Worked Problems: Substitutions in a Minibinder Against a Planctomycetaceae BON Domain Protein

The target is a BON domain protein from Planctomycetaceae; the sequence shown may be one domain of it.

Target sequence: MQKLQEPTLPNDFINRRIESSIHQIGYPQLKTIRCESNGSTLILRGELPSYYQMQLALKIAVKEPWIDQIDNHIRIVPNNLDQHPVY

Starting binder sequence, the first parent sequence: SPSEKDVERIKKKIIEKAKEIKKLGMPEVKPMTMGLLKDVDALETNEEKFERLVEFFEFLEELKKKQIKFLMKKAMN

Backbone model:
């Protein structure tokens, strides 16, 4: 757990909301996804085993009305325990 | 109700949109799209196929809009 003061800026609140929505999709690897922002640009970081899971994360991010740009830094790192097809 | 031709038409639009987004600097959209098309082929009805394809096309349109804004903002700096 990151030690945080309570968020006082709209960007930090939005980042935590996007993260929470992504983490709740139900794939364990999606819980590695972290959101940062610079103005209206959302930066996504983390590692996922498939492009299918990357799509799920991006679907959350593109629907946020407060985010004008996405800078995707998520890496695809396949693993042997992924129960979903590579897509 | 959507026809097989309606399904094929939107698939072509998706492929074209994915190529545009790849050129805008998000190449991961190509394997995303190939996987989506494979999943769609497993659906039973044209109605199910069309609905999933429209949802994905709308996702690509939103993604393209954000990639264009990002590149324009970066070019101004």
């Amino acid at each position: 757990m990151q030690k945080l003061q309570e968020p006082t800026l709209p960007n930090d609140f939005i980042n935590r909301r996007i993260e929470s929505s992504i983490h709740q999709i139900g794939y364990p690897q999606l819980k590695t996804i972290r959101c940062e922002s610079n103005g209206s640009t959302l930066i996504l970081r983390g590692e996922l085993p498939s492009y299918y899971q990357m799509q799920l994360a991006l679907k959350i991010a593109v629907k946020e009305p407060w985010i004008d740009q996405i800078d995707n830094h998520i890496r695809i790192v396949p693993n042997n325990l992924d129960q979903h097809p590579v897509y | 109700s959507p026809s097989e031709k309606d399904v094929e038409r939107i698939k072509k639009k998706i492929i074209e949109k994915a190529k545009e987004i790849k050129k805008l600097g998000m190449p991961e959209v190509k394997p995303m799209t190939m996987g989506l098309l494979k999943d769609v082929d497993a659906l039973e009805t044209n109605e199910e196929k069309f609905e999933r394809l429209v949802e994905f096309f709308e996702f690509l349109e939103e993604l393209k809009k954000k990639q264009i804004k990002f590149l324009m903002k970066k070019a101004m700096n």

Every structure and every outcome below is computed, a model-based prediction that no experiment has tested.

1. Problem: Evaluate how Asp39Glu, on helix 2 of the binder, affects binding compared with the parent sequence.

Solution: It probably matches the parent sequence, which stays in place. In the parent model, Asp39 packs against the target's Tyr87. Glu39 gives up that contact and only grazes the target's Tyr52, while the binder's Lys66 loses its packing on the target's Ile70. The negative charge is kept and the side chain is slightly longer. One modest contact replaces another, which may be why little changes.

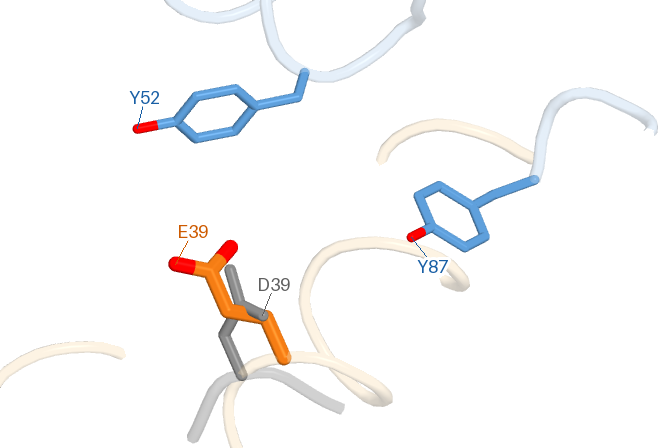
Close-up of Asp39Glu with target residues Tyr52 and Tyr87; the old side chain is gray, the new one orange and the target's residues blue. Dashes in these pictures mark polar contacts in a single prediction; the text counts only contacts that most of the models share.

2. Problem: I only have budget for variants that improve binding. Does the double mutant Pro31Thr/Glu51Lys qualify? Position 31 is on helix 2 and position 51 on helix 3.

Solution: It qualifies; predicted binding goes up by a large margin, and this mutant becomes the parent sequence. The contacts do not explain so large a gain. Pro31 packs on the target's Tyr51, whereas Thr31 hardly reaches it. Residue 51 has no steady target contact as either Glu or Lys, though its charge is reversed. Elsewhere, the backbone of the binder's Glu55 gains a hydrogen bond to the target's Gln55, and Phe70 gains packing on Asp68, while Lys66 loses Ile70. The two substitutions arrive together, so neither can be credited alone.

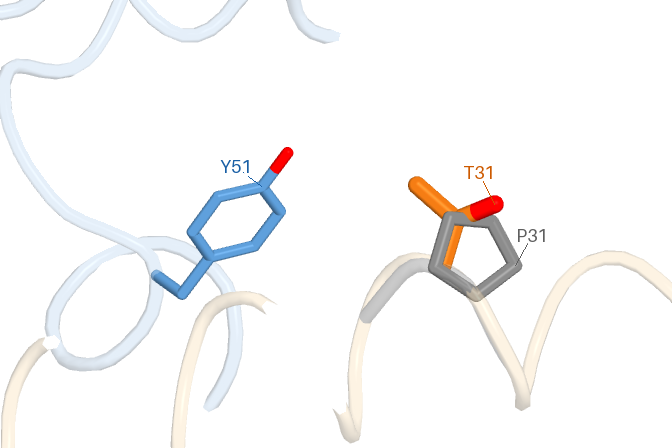
Close-up of Pro31Thr near target residue Tyr51, with the old binder laid onto the new pose.

3. Problem: Following Phe59Met, on helix 3, how does the binder compare with the parent sequence in its binding to the target?

Solution: It is predicted to bind far worse, so the parent sequence is kept. The contacts at the position itself look healthy: Phe59 packs on the target's Gln55, Leu58 and Lys59, and Met59 keeps all of these and adds Val62. The binder's Glu62 and Leu63 also gain Val62. The losses lie elsewhere, as Met32 leaves Gln55, Leu36 leaves Tyr52, and Glu55 drops its hydrogen bond to Tyr52. A likely factor is that a flexible chain replaces a rigid aromatic ring, so similar contacts may be held less firmly.

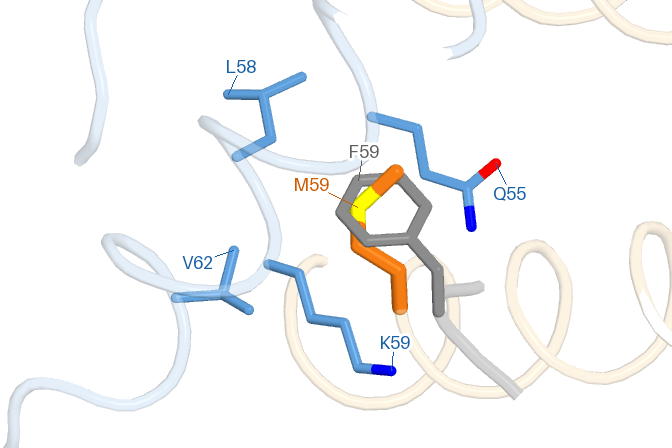
Close-up of Phe59Met with target residues Gln55, Leu58, Lys59 and Val62.

4. Problem: Evaluate how Asp39Glu affects this binder when it is made in the current parent sequence, which carries Thr31 and Lys51.

Solution: It probably outperforms the parent sequence, and it is carried forward. In this parent, the Asp39 side chain hydrogen-bonds to the backbone of the target's Tyr51. Glu39 keeps that bond, adds one to the backbone of Tyr52, and packs on Ser50 and Tyr51. The longer side chain with the same charge plausibly reaches more of this stretch. The same substitution made little difference in Problem 1, so its value seems to depend on the surrounding sequence and pose.

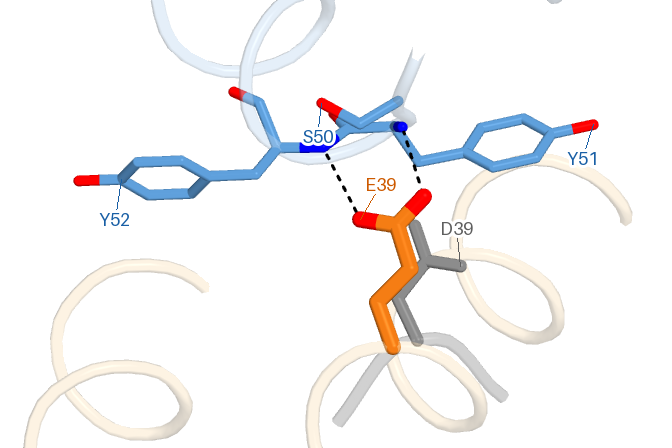
Close-up of Asp39Glu with target residues Ser50, Tyr51 and Tyr52.

5. Problem: I only have budget for variants that improve binding. Does Glu28Thr/Lys66Leu qualify? Position 28 is on helix 2 and position 66 on helix 3.

Solution: It doesn't; predicted binding is flat, and the parent sequence stands. Residue 28 has no steady target contact before or after. The Lys66 side chain hydrogen-bonds to the backbone of the target's Val62, Glu64 and Ile67, and packs on Val62 and Ile67. Leu66 cannot form those bonds and packs on Asp68 and Ile70 instead, while the binder's Lys69 picks up a hydrogen bond to the backbone of Pro65. New nonpolar contact with Ile70 may offset the lost polar ones.

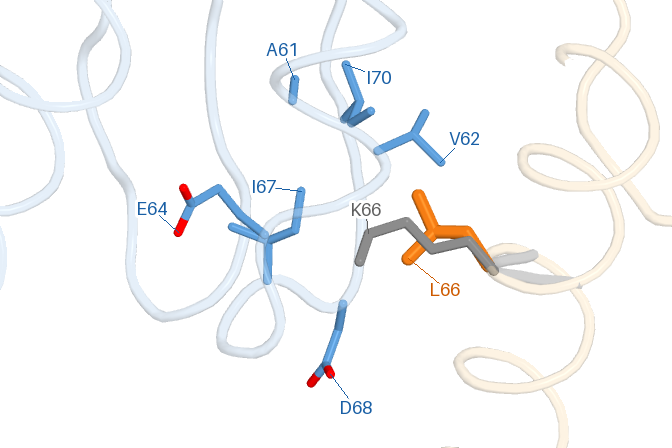
Close-up of Lys66Leu with target residues Ala61, Val62, Glu64, Ile67, Asp68 and Ile70.

6. Problem: Following Phe59Tyr/Lys73Pro, both on helix 3, how does the binder compare with the parent sequence in its binding to the target?

Solution: It is expected to bind worse, and the parent sequence is retained. Tyr59 packs on the same target residues as Phe59: Gln55, Leu58 and Lys59. Position 73 changes more. Lys73 packs on the target's Asp68 and forms a salt bridge with it; Pro73 has no charge and no steady contact. The pose also shifts. The binder's Ile68 gains Val62 and Ile70, and Lys69 gains a backbone-to-backbone hydrogen bond with Asp68, but Lys66 loses its contacts with Ile67 and Phe70 leaves Asp68. The lost salt bridge is a plausible cost, though the pair does not isolate it.

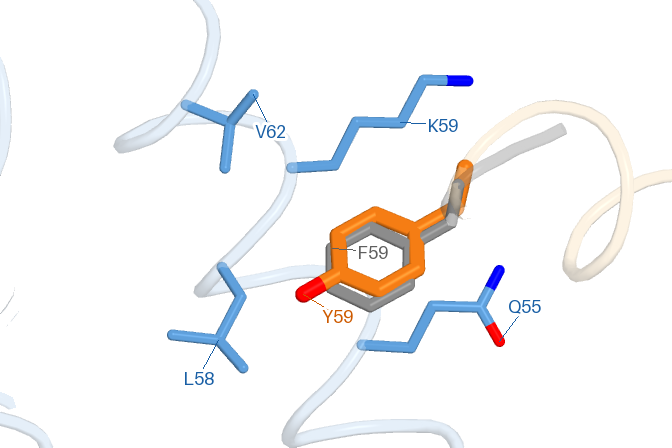
Close-up of Phe59Tyr with target residues Gln55, Leu58, Lys59 and Val62.

7. Problem: Evaluate how Met32Ile, on helix 2, affects this binder compared with the parent sequence.

Solution: It probably matches the parent sequence, which is left unchanged. Met32 packs on the target's Tyr51, Met54, Gln55 and Leu58. The shorter, branched Ile32 keeps Tyr51 and Met54 but no longer reaches Gln55 or Leu58. Both side chains are nonpolar, and that shared character may be enough here.

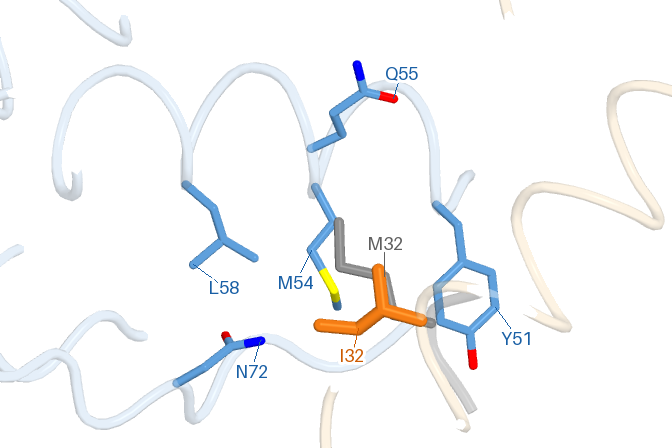
Close-up of Met32Ile with target residues Tyr51, Met54, Gln55, Leu58 and Asn72.

8. Problem: I only have budget for variants that improve binding. Does Thr31Ile, on helix 2, qualify?

Solution: It doesn't; predicted binding is flat, and Thr31 remains. Thr31 makes only marginal contact with the target's Tyr51, and so does Ile31. The larger, greasier side chain finds no new partner in the model, which fits the unchanged outcome.

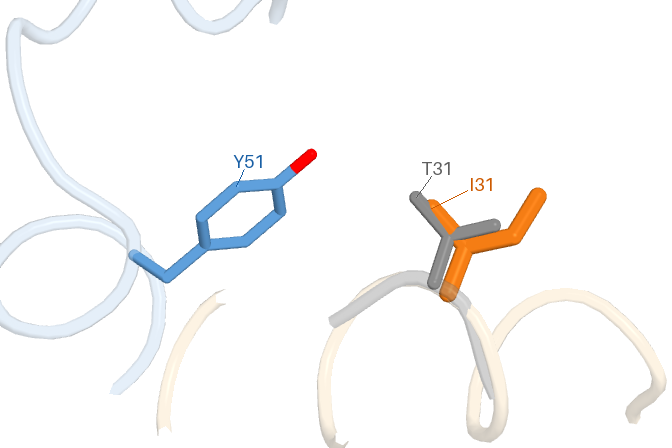
Close-up of Thr31Ile with target residue Tyr51.

9. Problem: Following Glu39Asn/Glu55Asp, on helices 2 and 3, how does the binder compare with the parent sequence in its binding to the target?

Solution: It is predicted to bind far worse, so neither substitution is adopted. Asn39 keeps the side-chain hydrogen bonds to the backbone of the target's Tyr51 and Tyr52 but loses the packing on Ser50 and Tyr51. At position 55, Glu hydrogen-bonds to and packs on Tyr52, and its backbone bonds to Gln55; Asp55 keeps only the backbone bond. Both new side chains are shorter, and Asn39 also lacks the negative charge. Reduced reach is a reasonable explanation, but the damage cannot be divided between the two sites.

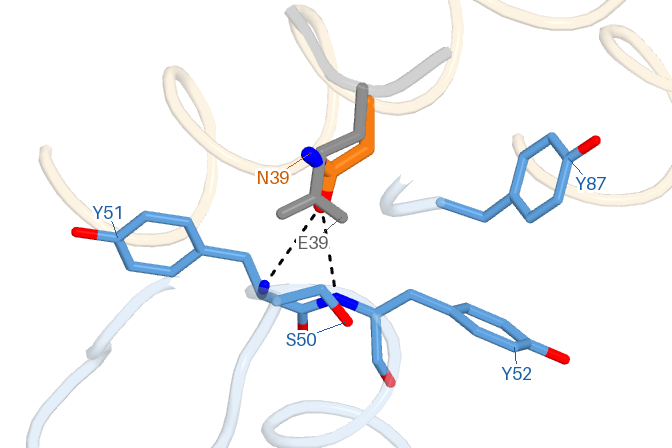
Close-up of Glu39Asn with target residues Ser50, Tyr51, Tyr52 and Tyr87.

10. Problem: Evaluate how Phe59Tyr/Phe70Thr, both on helix 3, affects this binder compared with the parent sequence.

Solution: It probably underperforms the parent sequence, which carries on. Tyr59 again packs on the target's Gln55, Leu58 and Lys59, just as Phe59 does. Phe70 packs on Asp68 and Gln69; Thr70 keeps Gln69 and replaces the packing on Asp68 with a side-chain hydrogen bond to its backbone. Thr is smaller and has no aromatic ring, so lost packing surface may matter. Phe59Tyr now appears in two weaker pairs, which is suggestive but does not prove it harmful.

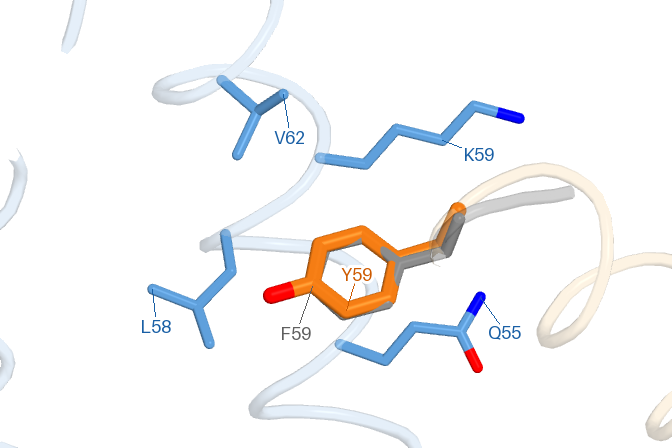
Close-up of Phe59Tyr with target residues Gln55, Leu58, Lys59 and Val62.

11. Problem: I only have budget for variants that improve binding. Does Glu55Arg, on helix 3, qualify?

Solution: It doesn't; predicted binding goes down, and Glu55 stays. Arg55 still hydrogen-bonds to the target's Tyr52 but loses the packing on it, along with the backbone hydrogen bond to Gln55. The binder's Met32 also leaves Gln55. The charge is reversed as well. In the starting model Glu55 pairs with the target's Lys59, so a positive side chain is probably a poor fit for this area.

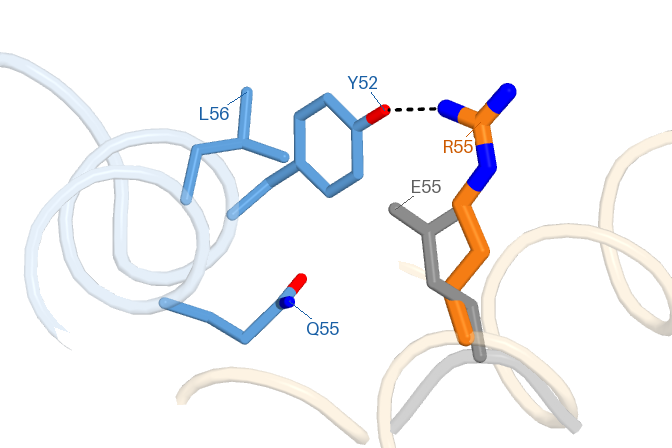
Close-up of Glu55Arg with target residues Tyr52, Gln55 and Leu56.

12. Problem: Following Phe56Ser/Lys66Leu, both on helix 3, how does the binder compare with the parent sequence in its binding to the target?

Solution: It is expected to bind comparably, so the parent sequence does not change. Phe56 packs on the target's Gln55, while Ser56 hydrogen-bonds to it. Leu66 again trades its contacts around Val62, Glu64 and Ile67 for packing on Asp68 and Ile70. Phe59 gains Val62, and Lys69 gains packing on Asp68 and a hydrogen bond to the backbone of Ile67. Against that, Met32 leaves Gln55 and the backbone of Glu55 loses its bond there. Gains and losses may roughly cancel.

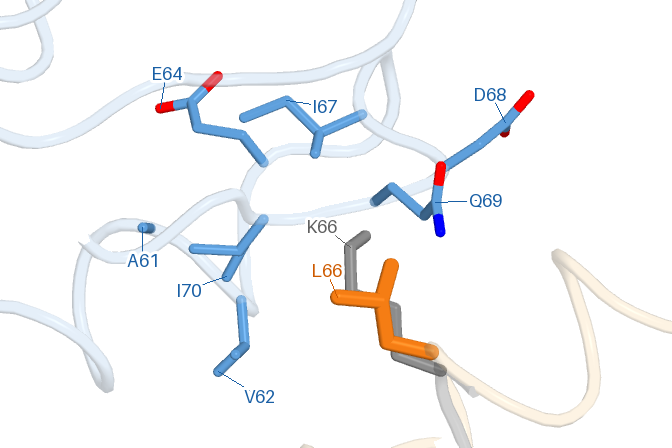
Close-up of Lys66Leu with target residues Ala61, Val62, Glu64, Ile67, Asp68, Gln69 and Ile70.

13. Problem: Evaluate how Leu36Val, on helix 2, affects this binder compared with the parent sequence.

Solution: It probably matches the parent sequence, and Leu36 is kept. Leu36 packs on the target's Tyr51 and Tyr52; the shorter Val36 only brushes Tyr51. Glu55 also loses its hydrogen bond to, and packing on, Tyr52. In return, Glu39 gains Val86, and Leu43 gains Val86 and Tyr87. These new contacts near the end of the target chain may compensate.

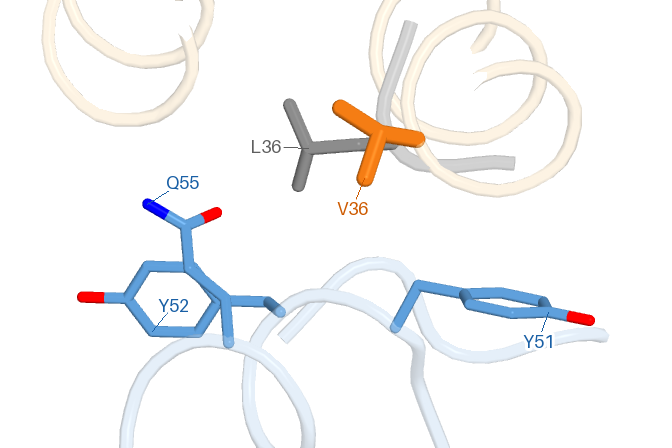
Close-up of Leu36Val with target residues Tyr51, Tyr52 and Gln55.

14. Problem: I only have budget for variants that improve binding. Does Phe56Met/Lys66Leu, on helix 3, qualify?

Solution: It doesn't; predicted binding is flat, and the parent sequence persists. Met56 has only slight contact with the target's Gln55, where Phe56 packs. Leu66 moves to Asp68 and Ile70 as before. Met32 and the backbone of Glu55 both lose Gln55, but Leu36 gains it, and Lys69 gains a hydrogen bond to the backbone of Pro65. With Problem 12, this suggests that position 56 does not depend on an aromatic ring, at least alongside Leu66.

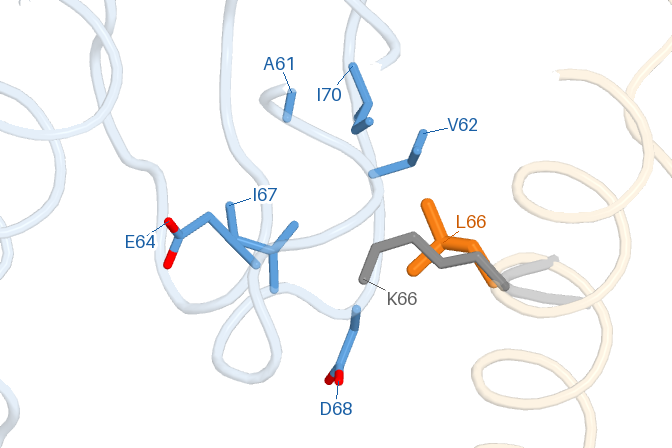
Close-up of Lys66Leu with target residues Ala61, Val62, Glu64, Ile67, Asp68 and Ile70.

15. Problem: Following Glu39Tyr/Lys73His, on helices 2 and 3, how does the binder compare with the parent sequence in its binding to the target?

Solution: It is predicted to bind far worse, and both substitutions are dropped. Tyr39 abandons Ser50, Tyr51 and Tyr52 and packs on the target's Val86 and Tyr87. His73 loses both the packing on Asp68 and the salt bridge with it. The pose shifts: Glu28 gains a hydrogen bond to Asn72, Leu36 gains Tyr87 and Phe59 gains Val62, but Met32 leaves Leu58 and Leu36 leaves Tyr51 and Tyr52. Losing the charged side chain at 39 is a likely contributor, though the pair leaves its share open.

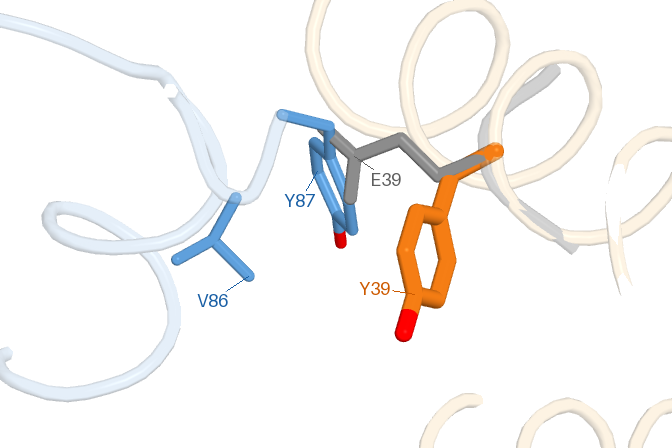
Close-up of Glu39Tyr with target residues Val86 and Tyr87, with the old binder laid onto the new pose.

16. Problem: Evaluate how Glu28Leu, on helix 2, affects this binder compared with the parent sequence.

Solution: It probably matches the parent sequence, which holds its place. Neither Glu28 nor Leu28 makes a steady contact with the target. Exchanging a charged side chain for a nonpolar one matters little if the residue sits outside the working interface, as the model suggests.

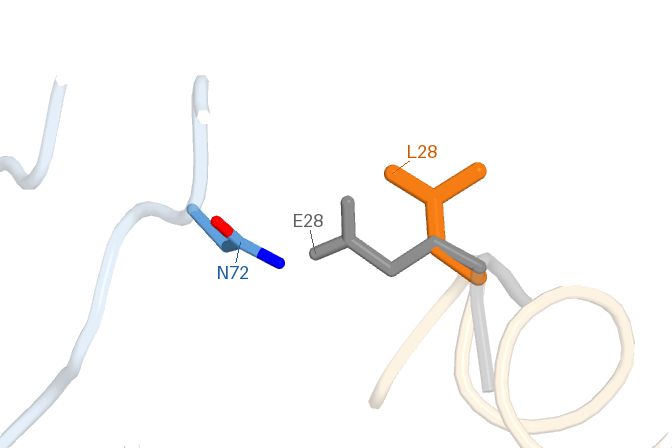
Close-up of Glu28Leu with target residue Asn72.

17. Problem: I only have budget for variants that improve binding. Does Gly35Ala, on helix 2, qualify?

Solution: It doesn't; predicted binding goes down, and Gly35 is retained. Gly35 lies close to the target's Tyr51 with little real contact, and Ala35 packs on it. Yet Met32 loses Tyr51 and Leu36 exchanges Tyr52 for Gln55. The added methyl group may crowd its neighbors out of better positions, so a gained contact need not mean a better interface.

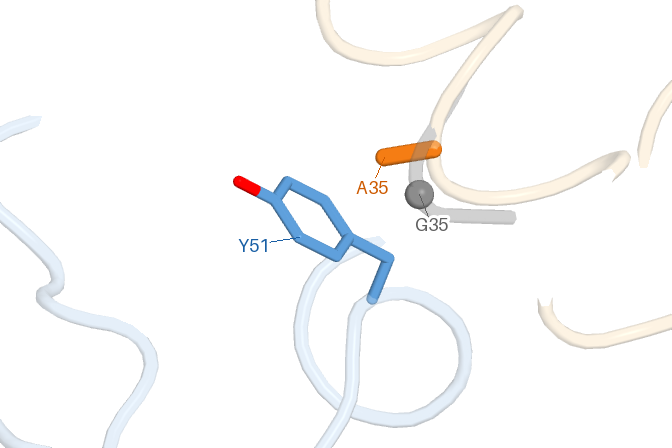
Close-up of Gly35Ala with target residue Tyr51.

The overall best design is the starting sequence with Pro31Thr, Glu51Lys and Asp39Glu, and it is predicted to bind far better than the start.

Final binder sequence: SPSEKDVERIKKKIIEKAKEIKKLGMPEVKTMTMGLLKEVDALETNEEKFKRLVEFFEFLEELKKKQIKFLMKKAMN

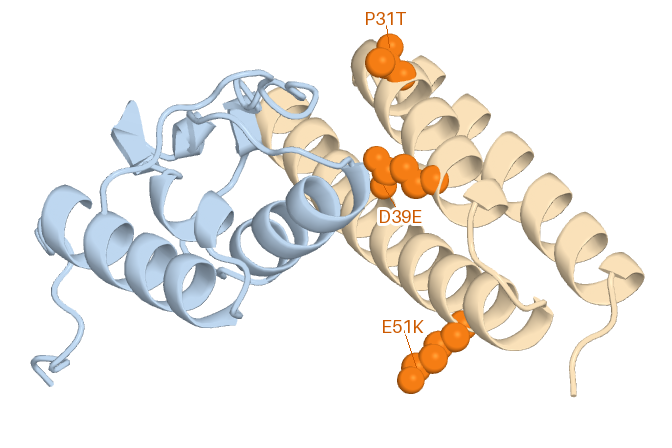
The whole final complex, with the target pale blue, the binder pale orange and the side chains that differ from the start shown as orange spheres.

What this target wants from a binder

The predictions favor a long, negatively charged side chain at binder position 39, where Glu reaches Ser50 and the backbone of Tyr51 and Tyr52. Asp is weaker in the later parent, and Asn and Tyr appear only in pairs that fare far worse. Position 55 also favors Glu, beside Tyr52 and Gln55: Arg alone is worse, and Asp belongs to a failing pair.

Position 59 favors Phe against Gln55, Leu58 and Lys59. Met alone is far worse, and Tyr is doubtful, having been tried only in pairs. Position 35 favors Gly, since even Ala disturbs the neighboring contacts. Lys73, which pairs with Asp68, and Phe70 look worth keeping, but their replacements were never tested alone.

Other positions are more forgiving. Residue 32 accepts Met or Ile, 36 accepts Leu or Val, and 31 accepts Thr or Ile. Residue 28, away from the interface, tolerates varied chemistry. Leu at 66 is neutral in every pair tried, including those with Ser or Met at 56. The large gain from Pro31Thr/Glu51Lys is best kept as a unit, because neither half was tested separately.

Above all, the predictions advise against shortening or reversing the acidic side chains that face Tyr51 and Tyr52, and against judging a substitution only by the contacts it adds.